# Reading the interface of a minibinder for a YgjP-like protein

The target is a YgjP-like metallopeptidase domain-containing protein from Pseudomonadota.

Target sequence: MKSSQYPAQDLKRRVLAWAVKLKVNPRAVRVQDMHRKWGSCSSTGTITLASDLLDQEQRFQDYVIVHELLHLRFATHGRMFKALMSAYVPGWRAMEGMGQHRICRKYRSTRSTV

The site lies near its N-terminus, taking in M1, a helical stretch from Q9 to V20, a loop from K23 to R27 and a strand from A28 to R30.

The starting minibinder has 81 residues: NAVLAFVFTEREVRAMSNEQKAQEFLLFLEEIAKKSEDYRRLFERAHRVFERYKAGEISAEESDRRFAGFYREFMRLWEAR

Predicted structure:
Amino acid sequence: MKSSQYPAQDLKRRVLAWAVKLKVNPRAVRVQDMHRKWGSCSSTGTITLASDLLDQEQRFQDYVIVHELLHLRFATHGRMFKALMSAYVPGWRAMEGMGQHRICRKYRSTRSTV
Amino acid sequence: NAVLAFVFTEREVRAMSNEQKAQEFLLFLEEIAKKSEDYRRLFERAHRVFERYKAGEISAEESDRRFAGFYREFMRLWEAR
């Protein structure tokens, strides 16, 4: 299967599809190695996702994507941010601790081999 | 091609043929079309043109001209949001 040549592009395309749904306009989407976070939203509007997010379940991928995209409109996790998270990623609070802080890859690699 | 720059670097875009750019645009737009009616209608039009090009019904030059229009339409929709 040739999808392994372009798995990061598939993830990026999903980010842009979510951006359309959420009515936000990222300036760019990048996938790169990240150690402390699963994703980030820069002040200039670039969304960056950790390359090993690709190894996570699609539901968790969507959680991270929507979380970072909403920061294009909301700097904090206030009422509107949380309402939109609940609308688009039902059950997101169960993933909240994982989405904000990465478990160290060295200690969690065996859990990620699912 | 400003549309592809959202997900490809400038170097990557420069390395693509026009056919490759149209293919990547369609993959990109197909995913977006799942979440937006305006982009779904654009995708259907662009996909039909690309299929005719692959079938030999329109030239590469005509396909390139039509796709330049689709890229502009994408950007208009994007910027209007």

All structures and outcomes here are computed, so each change in binding is a prediction rather than a measurement. Every round mutates the best design so far and is compared with it. At first that is the starting design, which has no reliable predicted placement on the target.

## Round 1

What happens when E24A removes a negative charge from binder helix 3?

Result: The variant ranks worse. Neither version docks convincingly, so contacts cannot explain the drop.

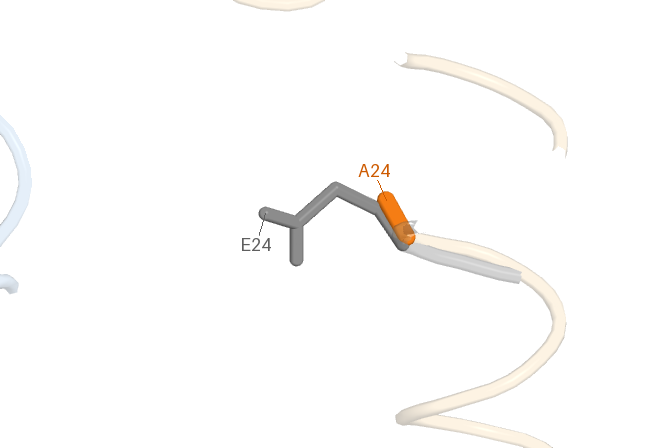
E24A is shown with the old binder overlaid on the new pose, old side chain gray and new orange; target residues, blue in close-ups, are too distant to appear. Here and below, any dashes link polar atoms that lie close in one sampled model; the text counts only contacts that most of the models share.

## Round 2

How does the binder fare with K35E in helix 3 and R81P at its C-terminus?

Result: The pair scores below the starting design. With no dependable placement, and two changes at once, neither the charge reversal nor the proline can be blamed alone.

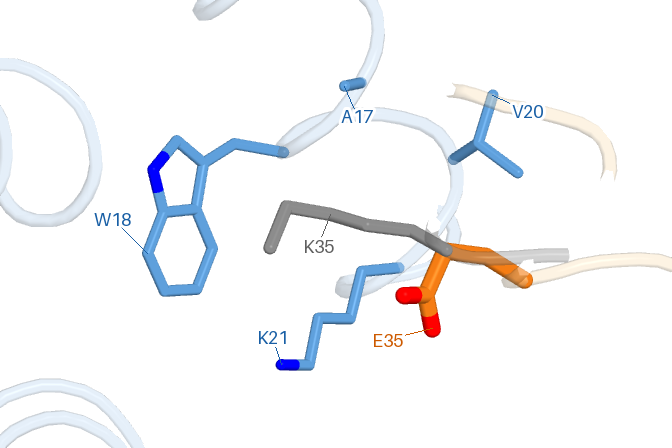
K35E is shown with target A17, W18, V20 and K21.

## Round 3

What follows when W78Q replaces a large aromatic ring in helix 5 with an amide?

Result: The variant is predicted to bind worse. Losing nonpolar surface may matter, but neither design has trustworthy contacts to confirm this.

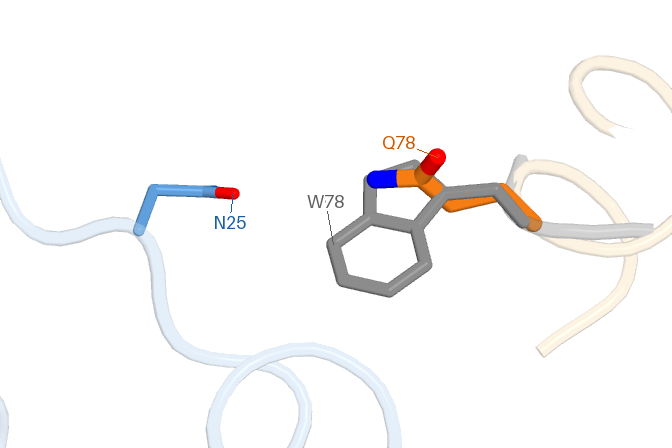
W78Q appears near target N25, with the old binder overlaid on the new pose.

## Round 4

What do V7Q in helix 1 and R81Y at the C-terminus do together?

Result: The ranking is essentially unchanged, and the starting design stays. Placement on the target remains uncertain.

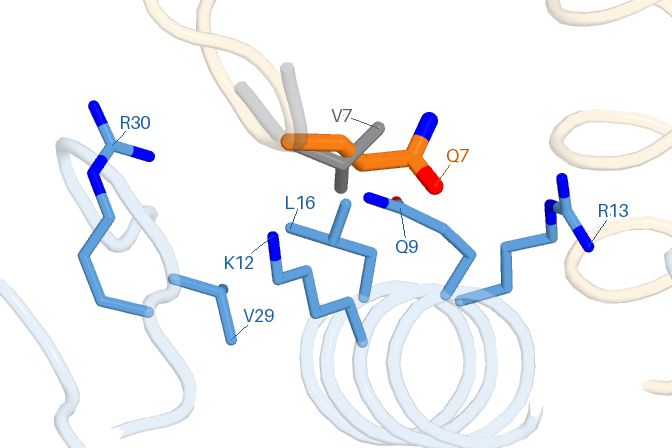
V7Q is shown among target Q9, K12, R13, L16, V29 and R30.

## Round 5

What is the effect of K35V, which puts a small, branched side chain in helix 3?

Result: The variant ranks far better and becomes the best design so far. The binder now docks in a defined way, with its V35 against target A17 and V20. This nonpolar patch probably suits valine better than charged lysine or glutamate.

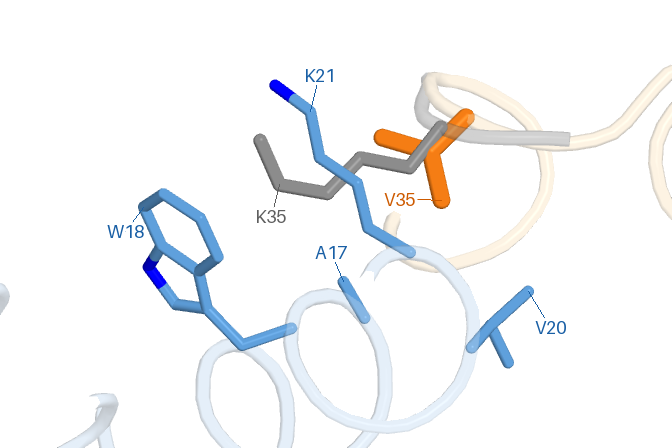
K35V is shown beside target A17, W18, V20 and K21.

## Round 6

How does E31K, a charge reversal one helical turn away, compare?

Result: It scores far below the best design so far. Binder E31 lies against target R13 and R14, whereas the lysine variant has no reliable placement. Repulsion from the two arginines is a likely cause.

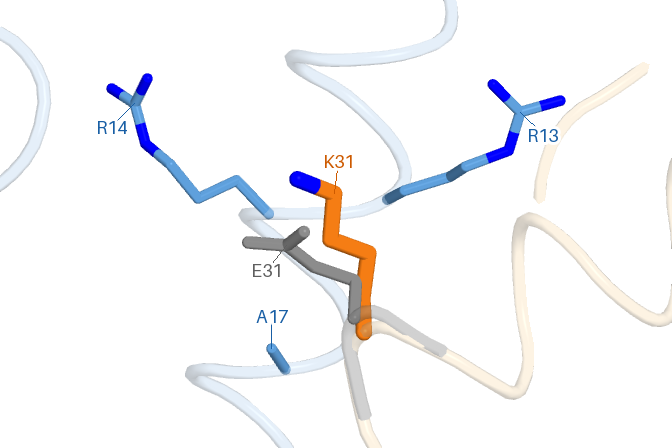
E31K is shown with target R13, R14 and A17.

## Round 7

What happens when E24D keeps the charge but shortens the side chain?

Result: The variant is predicted to bind worse. The salt bridge to target R13 survives, but the binder shifts. Its V3 gains contact with target L16, and its F6 with P26 and A28, while backbone hydrogen bonds from binder A5 and F6 to the target strand disappear. The shorter reach may pull the binder out of register.

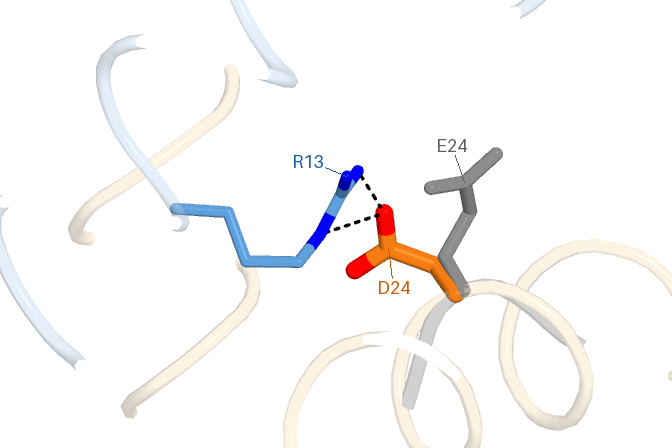
E24D appears with target R13, with the old binder overlaid on the new pose.

## Round 8

How do L27W and I32L, both in helix 3, affect the design?

Result: Together they rank worse. Binder W27 keeps leucine's contacts with target M1 and R13, adds S4 and hydrogen-bonds to the K2 backbone. However, binder position 32 loses target A17, and binder W78 loses V20. These losses may outweigh the gains, though neither mutation is tested alone.

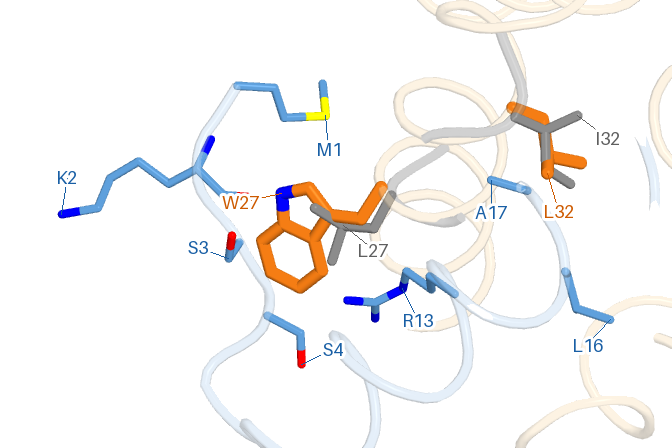
L27W and I32L are shown with target M1, K2, S3, S4, R13, L16 and A17.

## Round 9

What does F43Y do by adding a hydroxyl in helix 4?

Result: It scores about level and is not kept. Binder F43 only grazes target M1, and tyrosine makes no lasting contact, so little seems at stake.

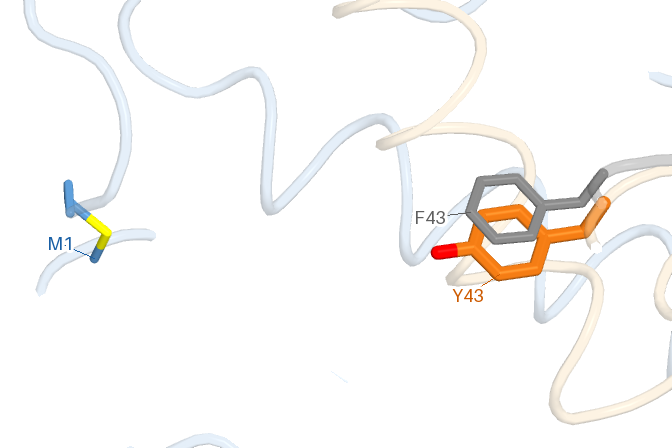
F43Y is shown near target M1.

## Round 10

What comes of pairing F8M, in a binder loop, with F43I?

Result: This design is predicted to bind far worse. Beforehand, binder F8 rests on target Q9 and F43 brushes M1; afterwards, docking is uncertain. Either ring could support the interface or the binder's fold, and their effects cannot be separated.

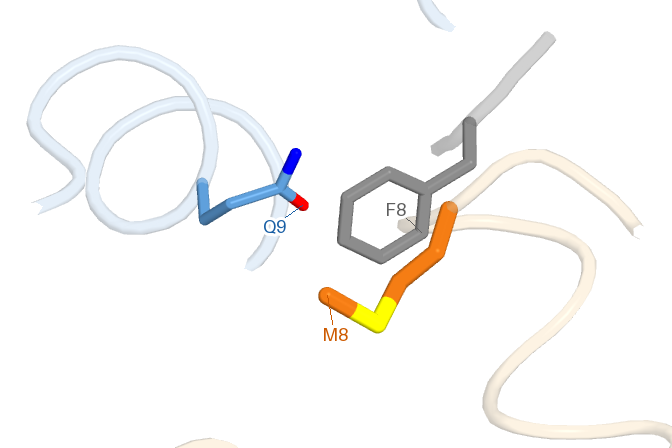
F8M is shown beside target Q9.

## Round 11

How does the binder respond to V7Y in helix 1?

Result: It ranks far worse. Binder V7 nestles against target K12 and L16, with backbone hydrogen bonds to Q9 and K12. The tyrosine variant loses its defined placement, plausibly because the ring is too bulky.

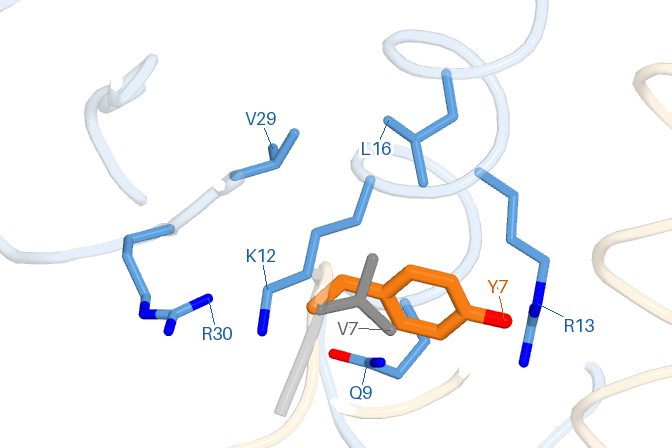
V7Y is shown among target Q9, K12, R13, L16, V29 and R30.

## Round 12

What happens when T9Q lengthens a polar side chain in the binder's loop?

Result: The variant scores far below the best design so far. It no longer docks reliably, which the faint contact between binder T9 and target R30 does not explain.

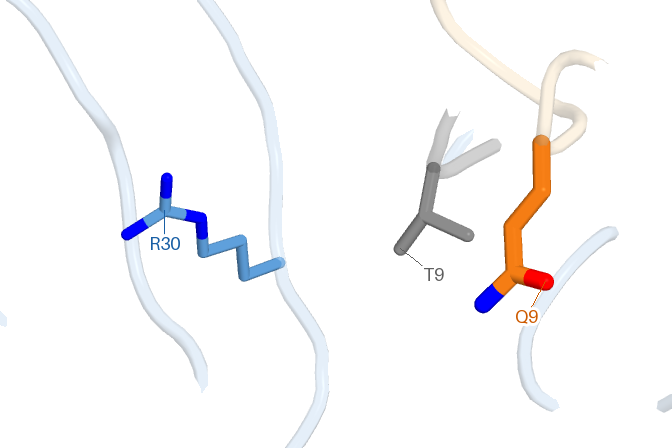
T9Q is shown with target R30.

## Round 13

How does T9E fare at the same position?

Result: It ranks worse than the threonine design. Binder E9 forms a salt bridge with target R30, but binder F28 loses contact with target R13. Both replacements suggest that threonine helps shape the loop.

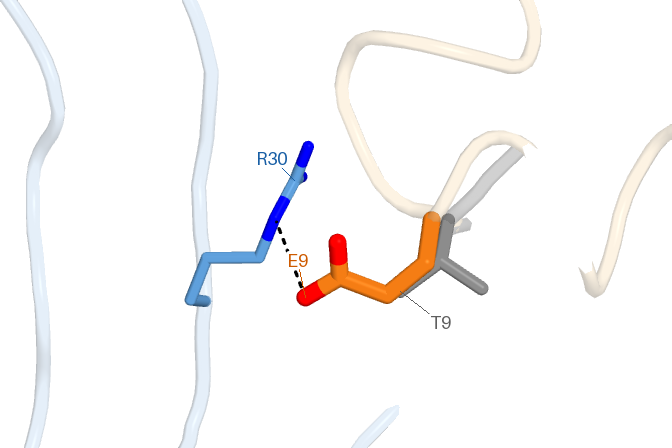
T9E is shown with target R30.

## Round 14

What follows when L27A trims a side chain in helix 3?

Result: Predicted binding is worse. Alanine still touches target R13 but no longer reaches M1. A new contact between binder R81 and target K23 apparently does not compensate.

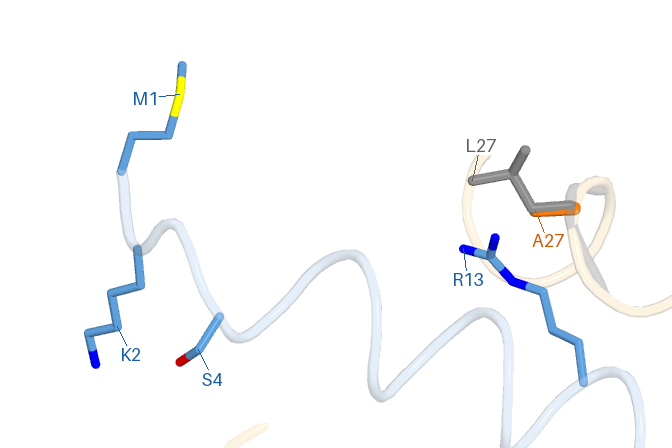
L27A is shown with target M1, K2, S4 and R13.

## Round 15

What does R81Q do by making the last side chain neutral?

Result: The variant scores far above the best design so far and replaces it. Arginine hydrogen-bonds to target N25 and the backbones of A19, V20 and V24. Glutamine keeps only the V24 bond and lies against V20 and N25. Meanwhile, binder V35 gains target K21, and binder W78 gains A19. A shorter, uncharged residue may let its neighbours settle closer.

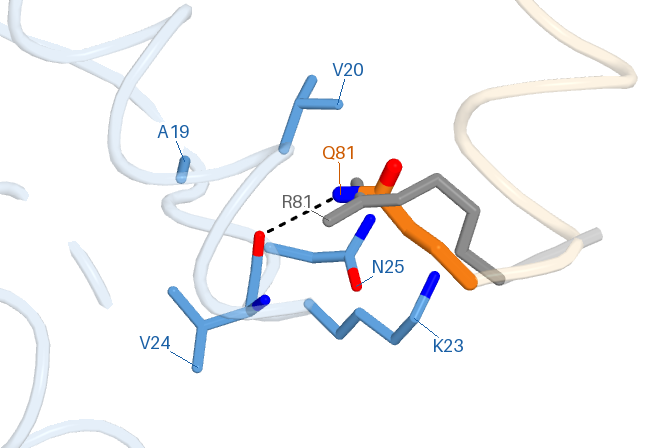
R81Q is shown with target A19, V20, K23, V24 and N25.

## Round 16

What happens when F6L in helix 1 and F28I in helix 3 exchange rings for aliphatic side chains?

Result: The pair is predicted to bind better, and both mutations are carried forward. Binder L6 loses target R27 but retains L16 and the backbone hydrogen bonds to V29 and R30. Binder I28 still meets target R13 and L16. Elsewhere, binder F8 gains a backbone hydrogen bond to target R30, Q81 reaches target K23, and V35 loses target K21. Smaller side chains may fit more snugly, but neither earns the credit alone.

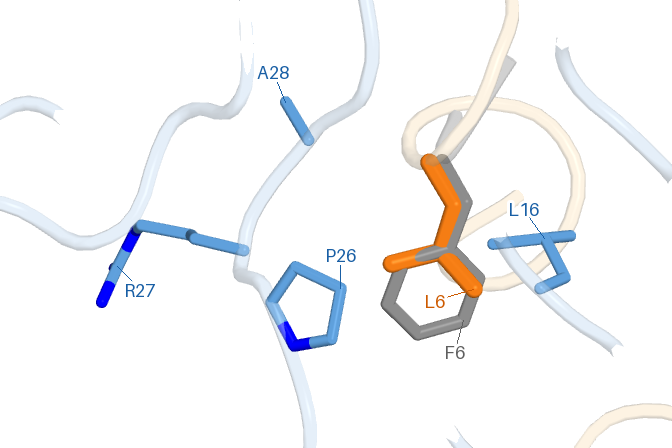
F6L is shown with target L16, P26, R27 and A28.

## Round 17

How does Y39N in helix 4 compare?

Result: It ranks about the same, so tyrosine stays. Asparagine gives up the contact with target V20, which therefore seems dispensable.

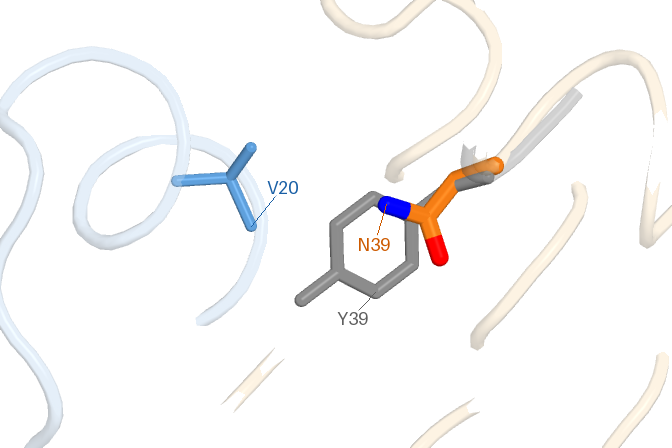
Y39N is shown near target V20.

## Round 18

What is the effect of Q81F, an aromatic ring at the C-terminus?

Result: Predicted binding hardly changes, and glutamine stays. Phenylalanine touches target K23 and V24, giving up the V20 contact and the V24 hydrogen bond. The earlier gain may thus owe more to removing arginine than to adding glutamine. Proline and tyrosine, tried only in paired mutations without reliable docking, cannot test this.

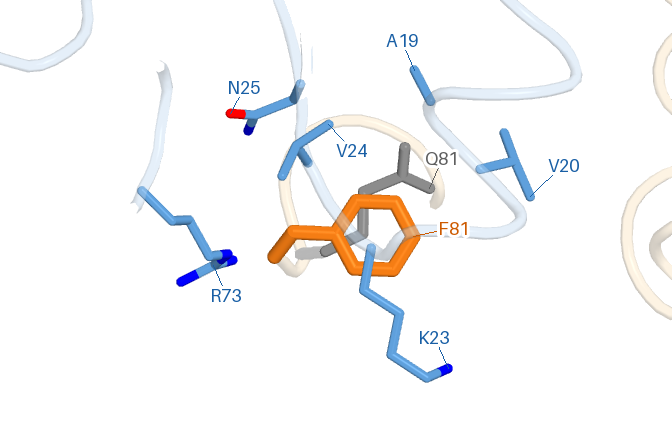
Q81F is shown with target A19, V20, K23, V24, N25 and R73.

## Round 19

What does E79F do by replacing an acid in helix 5 with a ring?

Result: It scores on a par with the best design so far and is not kept. Both side chains merely skim target N25.

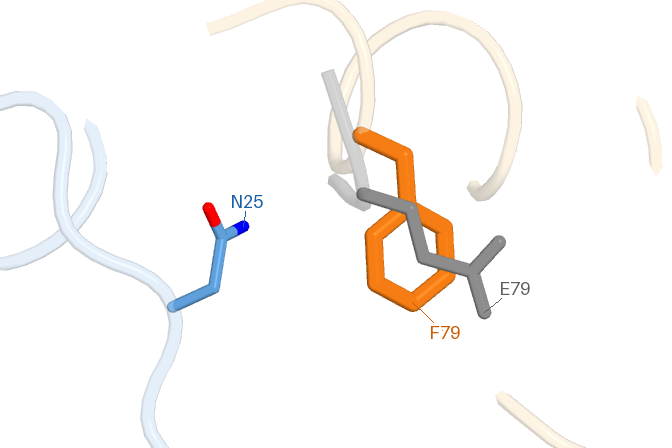
E79F is shown near target N25.

## What the target wants from a binder

The best design overall comes from round 16 and carries F6L, F28I, K35V and R81Q. It ranks far better than the start, with a confidently predicted interface.

Final sequence: NAVLALVFTEREVRAMSNEQKAQEFLLILEEIAKVSEDYRRLFERAHRVFERYKAGEISAEESDRRFAGFYREFMRLWEAQ

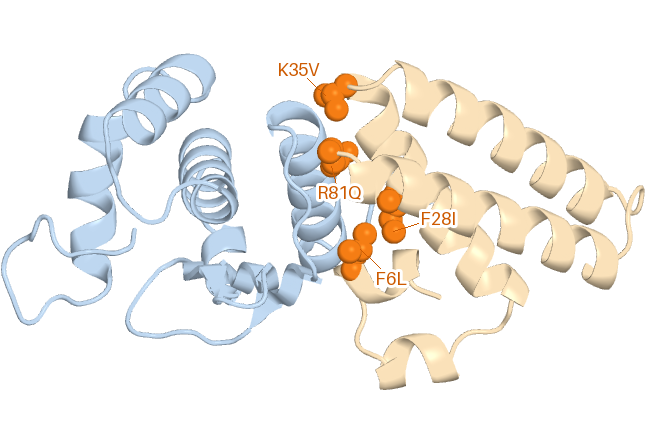
The final complex shows the target in pale blue and the binder in pale orange, with side chains that differ from the start as orange spheres.

The predictions favor nonpolar cover for target L16, A17 and V20, supplied by binder L6, V7, I28, I32, V35 and the large ring of W78. Valine in place of lysine at position 35 gives the clearest lesson. Beside this patch, they favor acids facing target R13 and R14: binder E31, and E24 with glutamate's full reach. Binder L27 spans target M1 and R13.

At one edge, binder positions 6 to 8 make backbone hydrogen bonds to target K12, V29 and R30, and the predictions favor keeping compact V7 and T9, and possibly F8. At the other, neutral glutamine or phenylalanine suits binder position 81. Binder positions 39, 43 and 79 tolerate the single mutations tried.

The changes to avoid, by these predictions, are positive charge at binder positions 31, 35 or 81, a bulky ring at 7, longer side chains at 9, and smaller ones at 24, 27 or 78. An added salt bridge or hydrogen bond does not ensure better predicted binding when contacts are lost elsewhere.